# Mutating a nanobody against Rickettsia ribosomal protein L21

The target is 50S ribosomal protein L21 from Rickettsia, or possibly one domain of it.

Target sequence: MFAVVKCGSKDYKVSAGDVIDVEKLDRTVGSVIKLDQVLLRSSGKKLEIGYPAVKGLVVEASIVEHFKDRKILVFKKKRRKNYRRKNGHRQNLTKIKIIKI

Starting nanobody, numbered sequentially along the chain: QVQLVESGGGLVQAGGSLRLSCAASGRTSSIAAIGWFRQAPGKEREIVGAIILRFDITYYADSVRGRVTISRDYAQNTVYLQMNSLKPEDTAVYYCAALRPTGGTGYVDTGYMNYWGQGTQVTVSS

Predicted starting complex, target first:
Amino acid sequence: MFAVVKCGSKDYKVSAGDVIDVEKLDRTVGSVIKLDQVLLRSSGKKLEIGYPAVKGLVVEASIVEHFKDRKILVFKKKRRKNYRRKNGHRQNLTKIKIIKI
Amino acid sequence: QVQLVESGGGLVQAGGSLRLSCAASGRTSSIAAIGWFRQAPGKEREIVGAIILRFDITYYADSVRGRVTISRDYAQNTVYLQMNSLKPEDTAVYYCAALRPTGGTGYVDTGYMNYWGQGTQVTVSS
């Protein structure tokens, strides 16, 4: 059983129990949220496809933490200490755990 | 406006494999999903699996999970159902069907598919 949800600018394929990092949400750690942009849901006997979204469906998730992250693309190898440049953009992210689909 | 033709059915021994093909023609650019369904004698038509074309995501019913794979050939507009480890209970007429959305919510389900092929018989002997 899985769903595809839009959260922020991105789509995520999720199942119950998954932990994913999404664009920052203005919600307190520990709170339960409802993701209502459900693009696709598979439930054993049903496969639902939204145009644009499946109406009446939400995916529940809990806020685990908020943090900043940093993409290191061309400098990820150990000899690439030249990523020492401090001009990288750090993304504000929220870690959520999928409770219910 | 969309025509679907199944092929590849036949008689196979238990434990064997078959690959079914679903060739689509006509106005296929707006098809959201292709599903494989089967109907055994005396039973209702049931989903086997589907491919969601926008996301290239496959879905499989629990009764066949791990034994079937759906793939597609974009150049030939064809979707395949590879079936392995076949069992006598897999004996059925197999159909492919297409979902063309009209807005709102679509369902990959026997009552909601817009186009159906004529079916291909698969018989699994013990």

All structures and mutation effects here are computational predictions rather than measurements.

## Design 1

Mutating the nanobody's CDR3 with Pro101 to Asp, Gly104 to Thr and Tyr107 to Ser is predicted to weaken binding. Asp101 still rests against target Tyr51, but Thr104 loses the backbone hydrogen bond that glycine made with that residue. Ser107 is too short to replace the tyrosine's contact with target Glu48. Either loss could matter, and the starting design remains the running best.

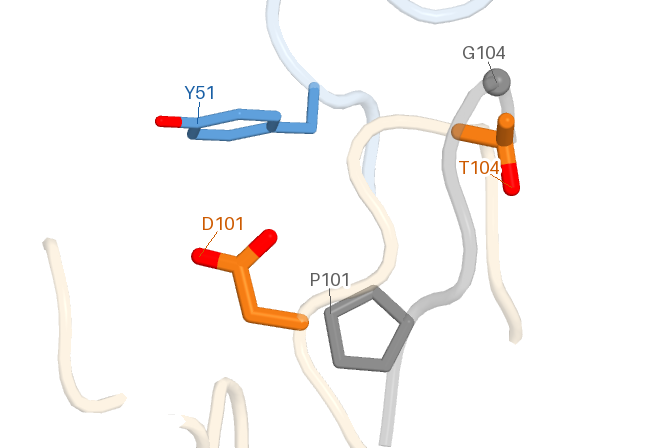
Gly104 to Thr and Pro101 to Asp beside target Tyr51, with old side chains in gray, new ones in orange and target residues in blue. Throughout, dashed lines are the polar contacts of just the one model drawn; the discussion ignores those that don't recur across predictions.

## Design 2

With Phe55 to Asp in CDR2, plus Gly106 to Phe and Val108 to Trp in CDR3, the modelled interface deteriorates. No reliable binding position emerges, so only the old contacts are informative. Phe55 lay against target Val4, Leu39 and Leu40, a greasy patch poorly suited to a carboxylate. Gly106 and Val108 made backbone hydrogen bonds to target Ile49 and Leu47, a close pairing that two large rings might crowd.

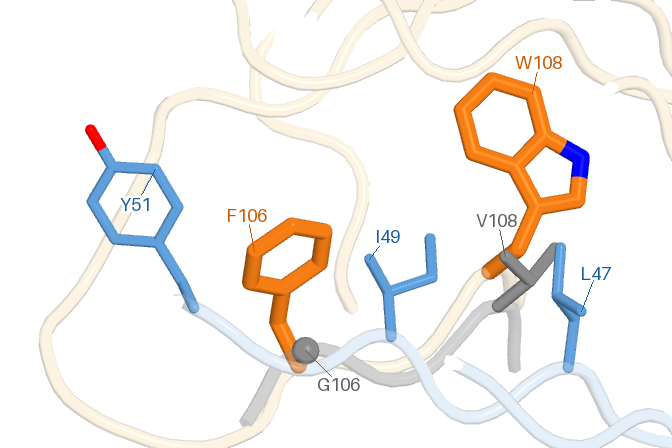
Gly106 to Phe and Val108 to Trp with target Leu47, Ile49 and Tyr51.

## Design 3

Gly104 to Glu, Thr105 to Trp and Gly106 to Trp, all in CDR3, are together predicted to destabilize the complex. The contacts don't readily explain this. The backbone bonds to target Tyr51 and Ile49 survive, Glu104 gains a salt bridge with target Lys55, and Trp106 lies against target Ile49 and Tyr51. The visible loss is Thr105's hydrogen bond to the Lys55 backbone. Replacing two glycines may also strain the loop.

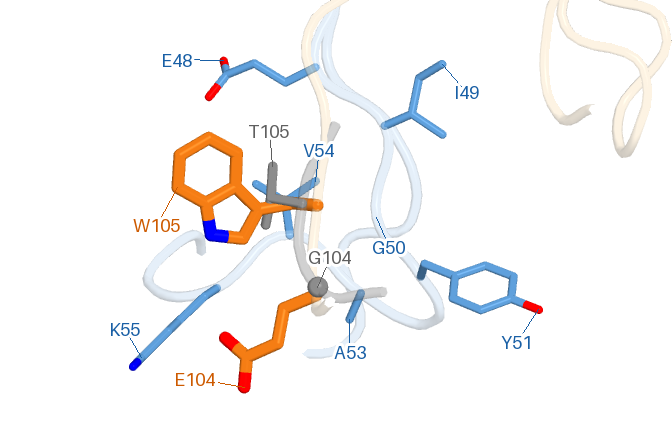
Gly104 to Glu and Thr105 to Trp along the target stretch from Glu48 to Lys55.

## Design 4

Ala50 to Val in CDR2 joins Leu99 to Phe and Pro101 to Tyr in CDR3, and predicted binding weakens. Originally, Ala50 and Leu99 only grazed target Leu47 and Ile49 respectively, while Pro101 sat against target Tyr51. Enlarging all three may overfill the space, but the variant has no dependable placement in which to check. The starting design is still the running best.

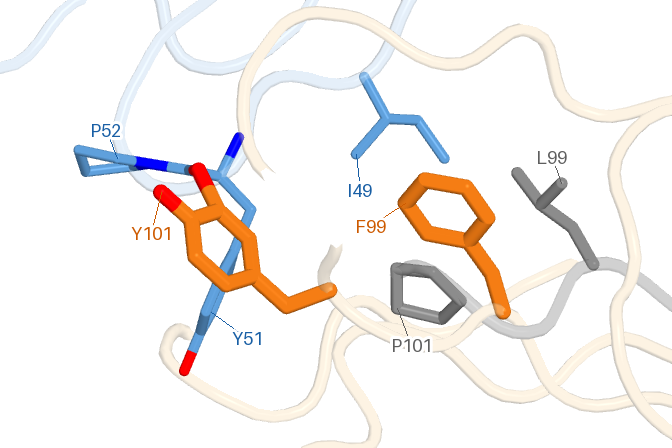
Pro101 to Tyr and Leu99 to Phe near target Ile49, Tyr51 and Pro52.

## Design 5

With Thr102 to Arg, Gly103 to Arg and Asp109 to Glu in CDR3, the modelled interface improves. The contacts reveal little about why. Both arginines just brush target Tyr51, as Gly103 already did, and Glu109 now reaches the edge of target Lys46. A longer acidic side chain could suit that lysine, though no salt bridge appears. All three mutations carry forward in the new running best.

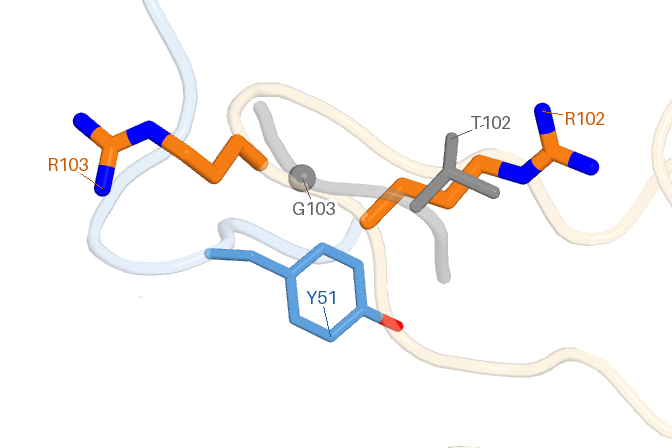
Gly103 to Arg and Thr102 to Arg beside target Tyr51.

## Design 6

Phe55 to Glu and Ile57 to Thr in CDR2, combined with Arg102 to Pro in CDR3, are predicted to destabilize the complex severely. The nanobody cannot be placed with any certainty. Phe55 and Ile57 had covered target Phe2, Val4, Leu39 and Leu40 between them, and charged or polar replacements would be poor partners for that nonpolar surface. Proline could also distort CDR3. None of these is kept.

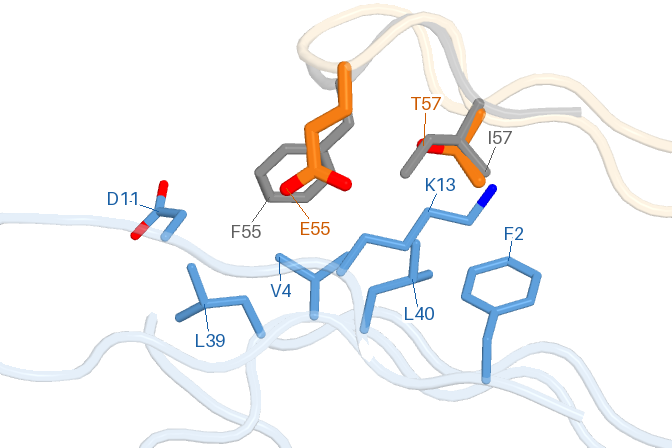
Phe55 to Glu and Ile57 to Thr, with the variant laid onto the earlier design's pose near target Phe2, Val4, Leu39 and Leu40.

## Design 7

Leu99 to Phe alone, in CDR3, leaves predicted binding essentially unchanged. The ring makes fuller contact with target Ile49 than leucine did, while nanobody Tyr59 loses its hydrogen bond to the backbone of target Gly44. These effects may offset each other. Leucine stays, but the tolerance of phenylalanine suggests that it was not the sole cause of Design 4's result.

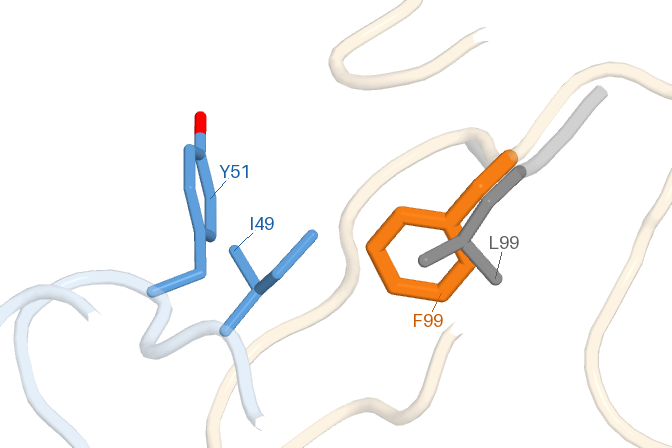
Leu99 to Phe next to target Ile49 and Tyr51.

## Design 8

Ala33 to Tyr in CDR1, Phe55 to Leu in CDR2 and Pro101 to Phe in CDR3 make the modelled interface deteriorate sharply. Tyr33 settles against target Ile49, and Phe101 maintains contact with target Tyr51. However, Leu55 only skims target Val4, Asp11 and Leu39. Nanobody Ile52 also loses target Leu47 and Ile49, and Ile57 loses target Leu40. The new rings may displace CDR2, or leucine may anchor it less well.

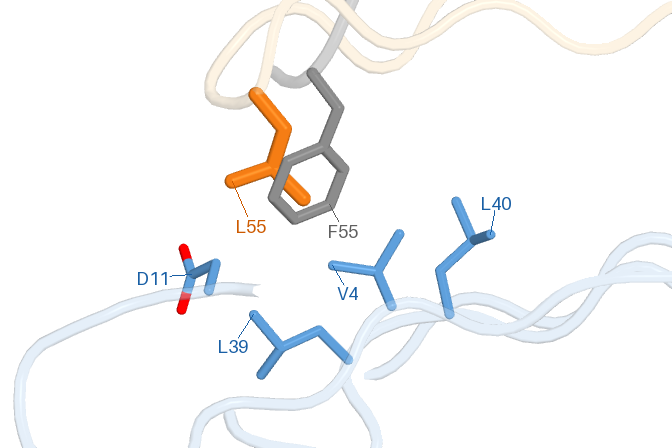
Phe55 to Leu with target Val4, Asp11, Leu39 and Leu40.

## Design 9

Gly106 to Ala in CDR3 has no appreciable effect on the modelled interface. The backbone hydrogen bond with target Ile49 persists, and nanobody Ile57 picks up a contact with target Lys13. Position 106 seems to contribute mainly through its backbone, with room for a methyl group but no evident benefit from one. The running best keeps glycine.

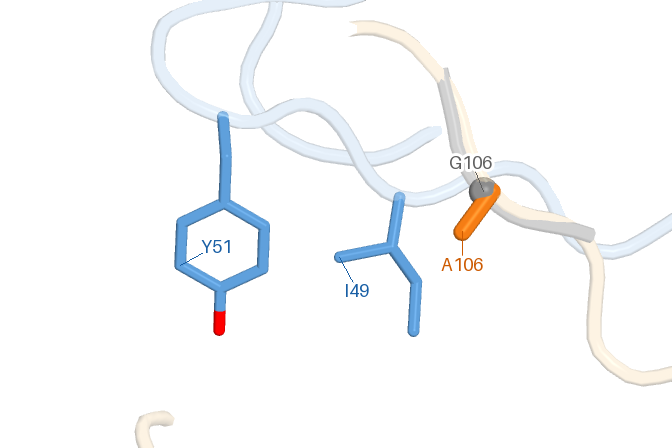
Gly106 to Ala beside target Ile49 and Tyr51.

## Design 10

Changing CDR2 with Ile52 to Val, Phe55 to Leu and Ile57 to Gly is predicted to weaken binding. Val52 retains target Leu40 and Ile49 but loses Leu47. Leu55 holds target Leu39 and Leu40 but loses Val4. Gly57 has no side chain to cover target Phe2 and Leu40. Shrinking all three probably leaves too much of this hydrophobic surface exposed, and Design 5 remains the running best.

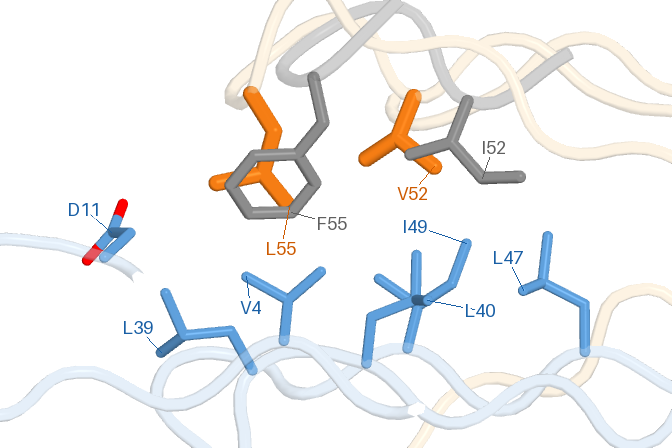
Phe55 to Leu and Ile52 to Val with target Val4, Leu39, Leu40, Leu47 and Ile49.

## Design 11

Pro101 to Ile in CDR3 is predicted to stabilize the complex. Proline contacted only target Tyr51, whereas isoleucine spans both Tyr51 and Ile49. Because this is a single mutation, the gain can be assigned to it, probably through better burial of these nonpolar surfaces. Aspartate and phenylalanine here contacted just Tyr51, although other mutations accompanied them. Ile101 joins the running best.

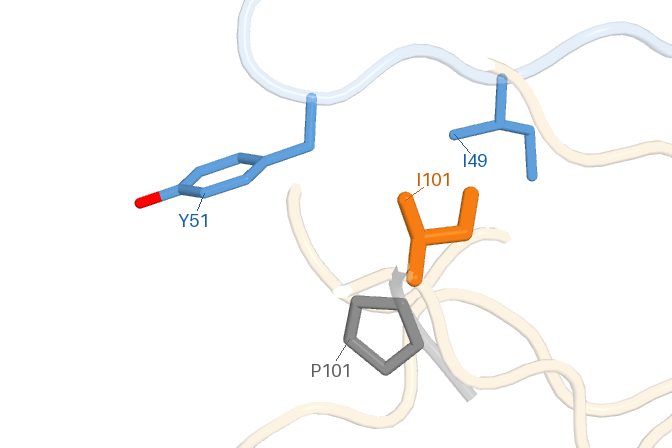
Pro101 to Ile with target Ile49 and Tyr51.

## Design 12

After Arg54 to Gly and Phe55 to Thr in CDR2, along with Glu109 to Gln in CDR3, predicted binding is much weaker. Arg54 had formed a salt bridge with target Asp11, despite lying near the like-charged target Lys6, and Phe55 had rested on target Val4 and Leu39. Neither replacement keeps a consistent contact, and nanobody Ile57 loses target Phe2. Gln109 remains peripheral, near target Lys45 and Lys46, so the CDR2 losses are the likelier cause.

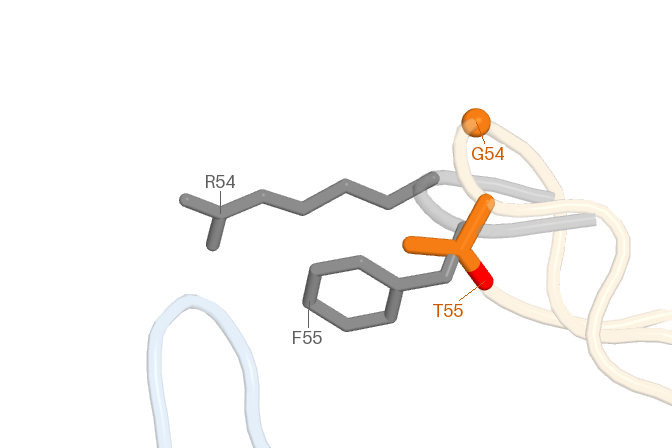
Phe55 to Thr and Arg54 to Gly, with the old binder laid onto the new pose and no target residue close enough to draw.

## Design 13

Arg102 to Thr, Gly104 to Ser and Val108 to Pro, all in CDR3, are predicted to destabilize the complex greatly. No trustworthy arrangement of the two chains is found. Gly104 and Val108 had made backbone hydrogen bonds with target Tyr51 and Leu47. Proline lacks an amide hydrogen and restricts the backbone, so it is a plausible disruptor beside a target strand, though its effect is not isolated.

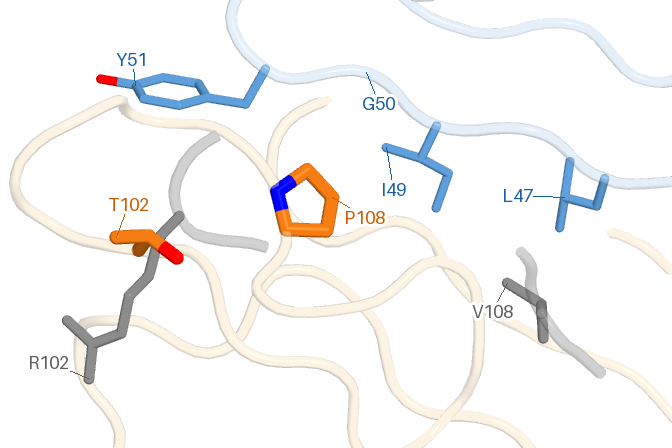
Val108 to Pro and Arg102 to Thr, with the variant laid onto the earlier design's pose near target Leu47, Ile49, Gly50 and Tyr51.

## Design 14

When Ile57 to Val in CDR2 is combined with Thr105 to Ser and Tyr107 to Ala in CDR3, the modelled interface deteriorates markedly. Val57 still meets target Phe2. Ser105 keeps target Val54 but loses the hydrogen bond to the backbone of target Lys55, and Ala107 hardly reaches target Glu48. As in Design 1, removing the Tyr107 ring accompanies a decline, suggesting that it usefully covers the target strand.

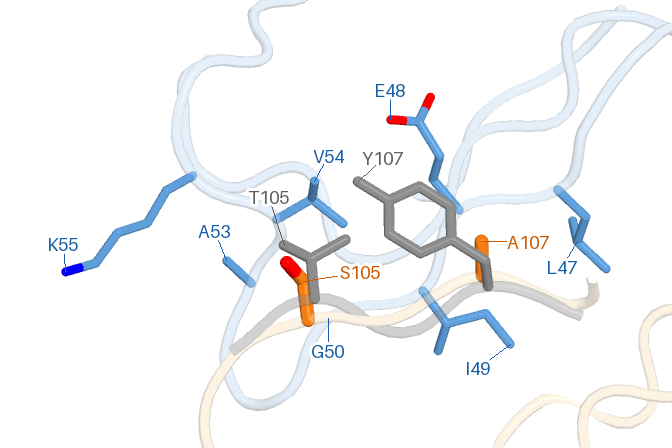
Thr105 to Ser and Tyr107 to Ala along the target stretch from Leu47 to Lys55.

## Design 15

Phe55 to Tyr in CDR2, with Arg102 to Thr and Val108 to Leu in CDR3, is predicted to weaken binding substantially. Tyr55 contacts target Leu39 and Leu40 in place of Val4 and Leu39, and the neighboring Arg54 loses its salt bridge to target Asp11. The added hydroxyl may nudge CDR2 out of position. Leu108 keeps the backbone bond to target Leu47 and adds contact with Ile49, while Thr102 stays marginal beside target Tyr51.

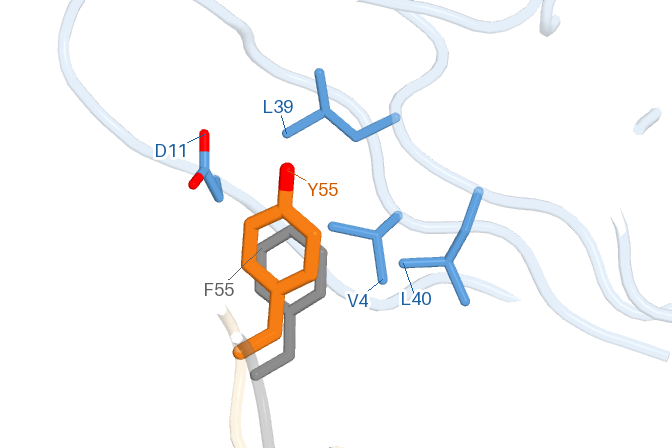
Phe55 to Tyr with target Val4, Asp11, Leu39 and Leu40.

## Design 16

Arg102 to Thr, Arg103 to Gly and Gly104 to Ser in CDR3 cause the modelled interface to deteriorate. Locally, little changes: Ser104 preserves the backbone bond with target Tyr51, which the arginines had only brushed. Farther away, nanobody Arg54 loses its salt bridge with target Asp11. The result fits a contribution from the arginines introduced in Design 5, but the serine could equally be responsible.

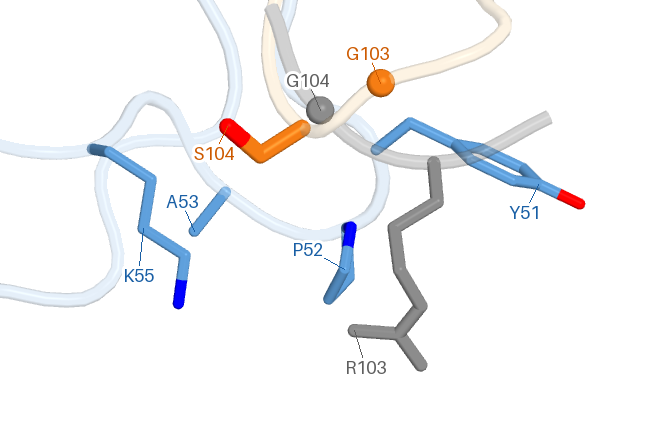
Gly104 to Ser and Arg103 to Gly near target Tyr51, Pro52, Ala53 and Lys55.

## Design 17

Ile52 to Val in CDR2 leaves the predicted stability of the complex about where it was. Valine reaches the same target Leu40, Leu47 and Ile49, although nanobody Thr105 loses contact with target Val54. Either branched side chain seems adequate here, which points to the mutations at 55 and 57 for Design 10's decline. Design 11 remains the running best.

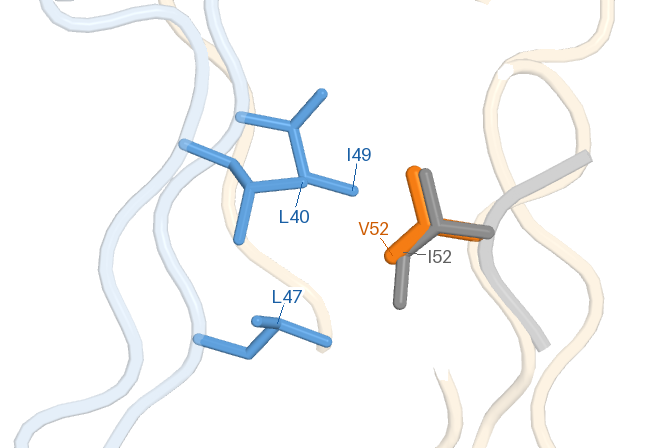
Ile52 to Val with target Leu40, Leu47 and Ile49.

## Design 18

Ile52 to Val and Thr58 to Pro in CDR2, together with Val108 to Leu in CDR3, are predicted to strengthen binding. Val52 now contacts only target Ile49. Leu108 covers target Leu47 and Ile49, though it loses the backbone bond to Leu47. Nanobody Tyr59 gains a hydrogen bond to the backbone of target Lys45, and Tyr107 gains contact with target Lys46.

Pro58, like the threonine before it, makes no lasting contact but might steady Tyr59. Since Leu108 also appeared in Design 15, and Val52 alone was neutral, the credit belongs to the combination. This becomes the running best.

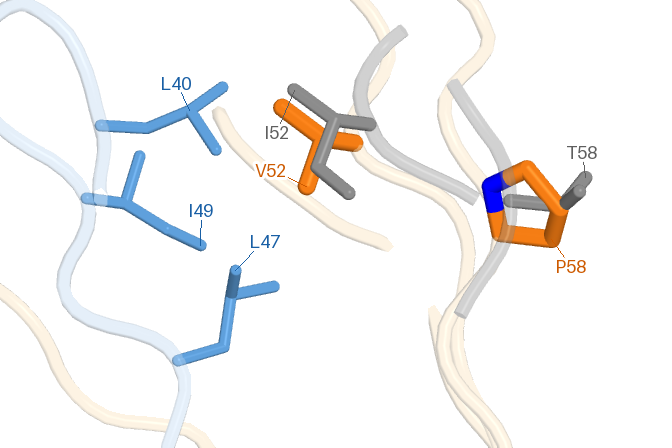
Ile52 to Val and Thr58 to Pro near target Leu40, Leu47 and Ile49.

## Design 19

Arg54 to Leu in CDR2, plus Arg102 to Ile and Gly104 to Tyr in CDR3, is predicted to destabilize the complex considerably. Leu54 trades the salt bridge with target Asp11 for contact with target Leu40, and Ile102 loses the slight contact with target Tyr51. The nanobody also shifts: the backbone of position 104 bonds to target Ile49 rather than Tyr51, and Gly106 bonds to target Leu47. CDR3 appears to have slid along the strand, while nanobody Val52, Phe55 and Tyr59 all lose contacts.

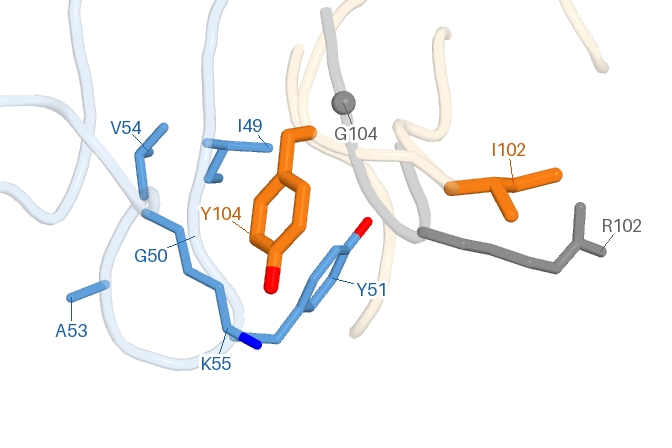
Gly104 to Tyr and Arg102 to Ile, with the old binder laid onto the new pose along the target stretch from Ile49 to Lys55.

## The resulting nanobody

Design 18 is the best overall, carrying Ile52 to Val, Thr58 to Pro, Pro101 to Ile, Thr102 to Arg, Gly103 to Arg, Val108 to Leu and Asp109 to Glu. Its modelled interface is far better than the starting one, though predicted with only moderate confidence.

Final sequence: QVQLVESGGGLVQAGGSLRLSCAASGRTSSIAAIGWFRQAPGKEREIVGAIVLRFDIPYYADSVRGRVTISRDYAQNTVYLQMNSLKPEDTAVYYCAALRIRRGTGYLETGYMNYWGQGTQVTVSS

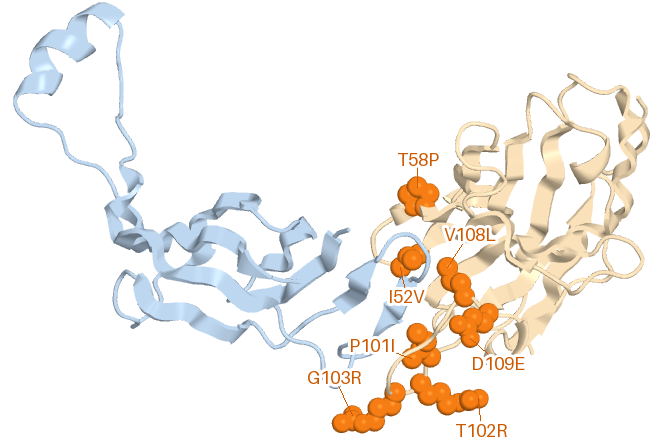
The final complex, with the target in pale blue, the nanobody in pale orange and side chains that differ from the start as orange spheres.

## What this target wants from a binder

The predictions favor a CDR3 that runs along the target from Leu47 to Tyr51, with nanobody Gly104 and Gly106 making backbone bonds to Tyr51 and Ile49. Glycine is preferred at 104, while 106 also tolerates alanine. Aliphatic side chains cover target Ile49 and its neighbors: isoleucine at 101, which is the only individually isolated gain, valine or isoleucine at 52, and leucine or valine at 108. Nanobody Tyr107 covers target Lys46 and Glu48, and Thr105 meets target Val54. Arg102, Arg103 and Glu109 are favored as a group, for unclear reasons.

In CDR2, the predictions favor Phe55 and Ile57 over the target's hydrophobic Phe2, Val4, Leu39 and Leu40. Arg54 pairs with target Asp11, and Tyr59 lies against target Lys45 and Leu47.

They disfavor replacing Phe55 or Arg54, shrinking Ile57 or Tyr107, adding bulky rings at 104 or 106, and putting proline at 108. Each of these was tried only alongside other mutations, so the warnings remain inferences.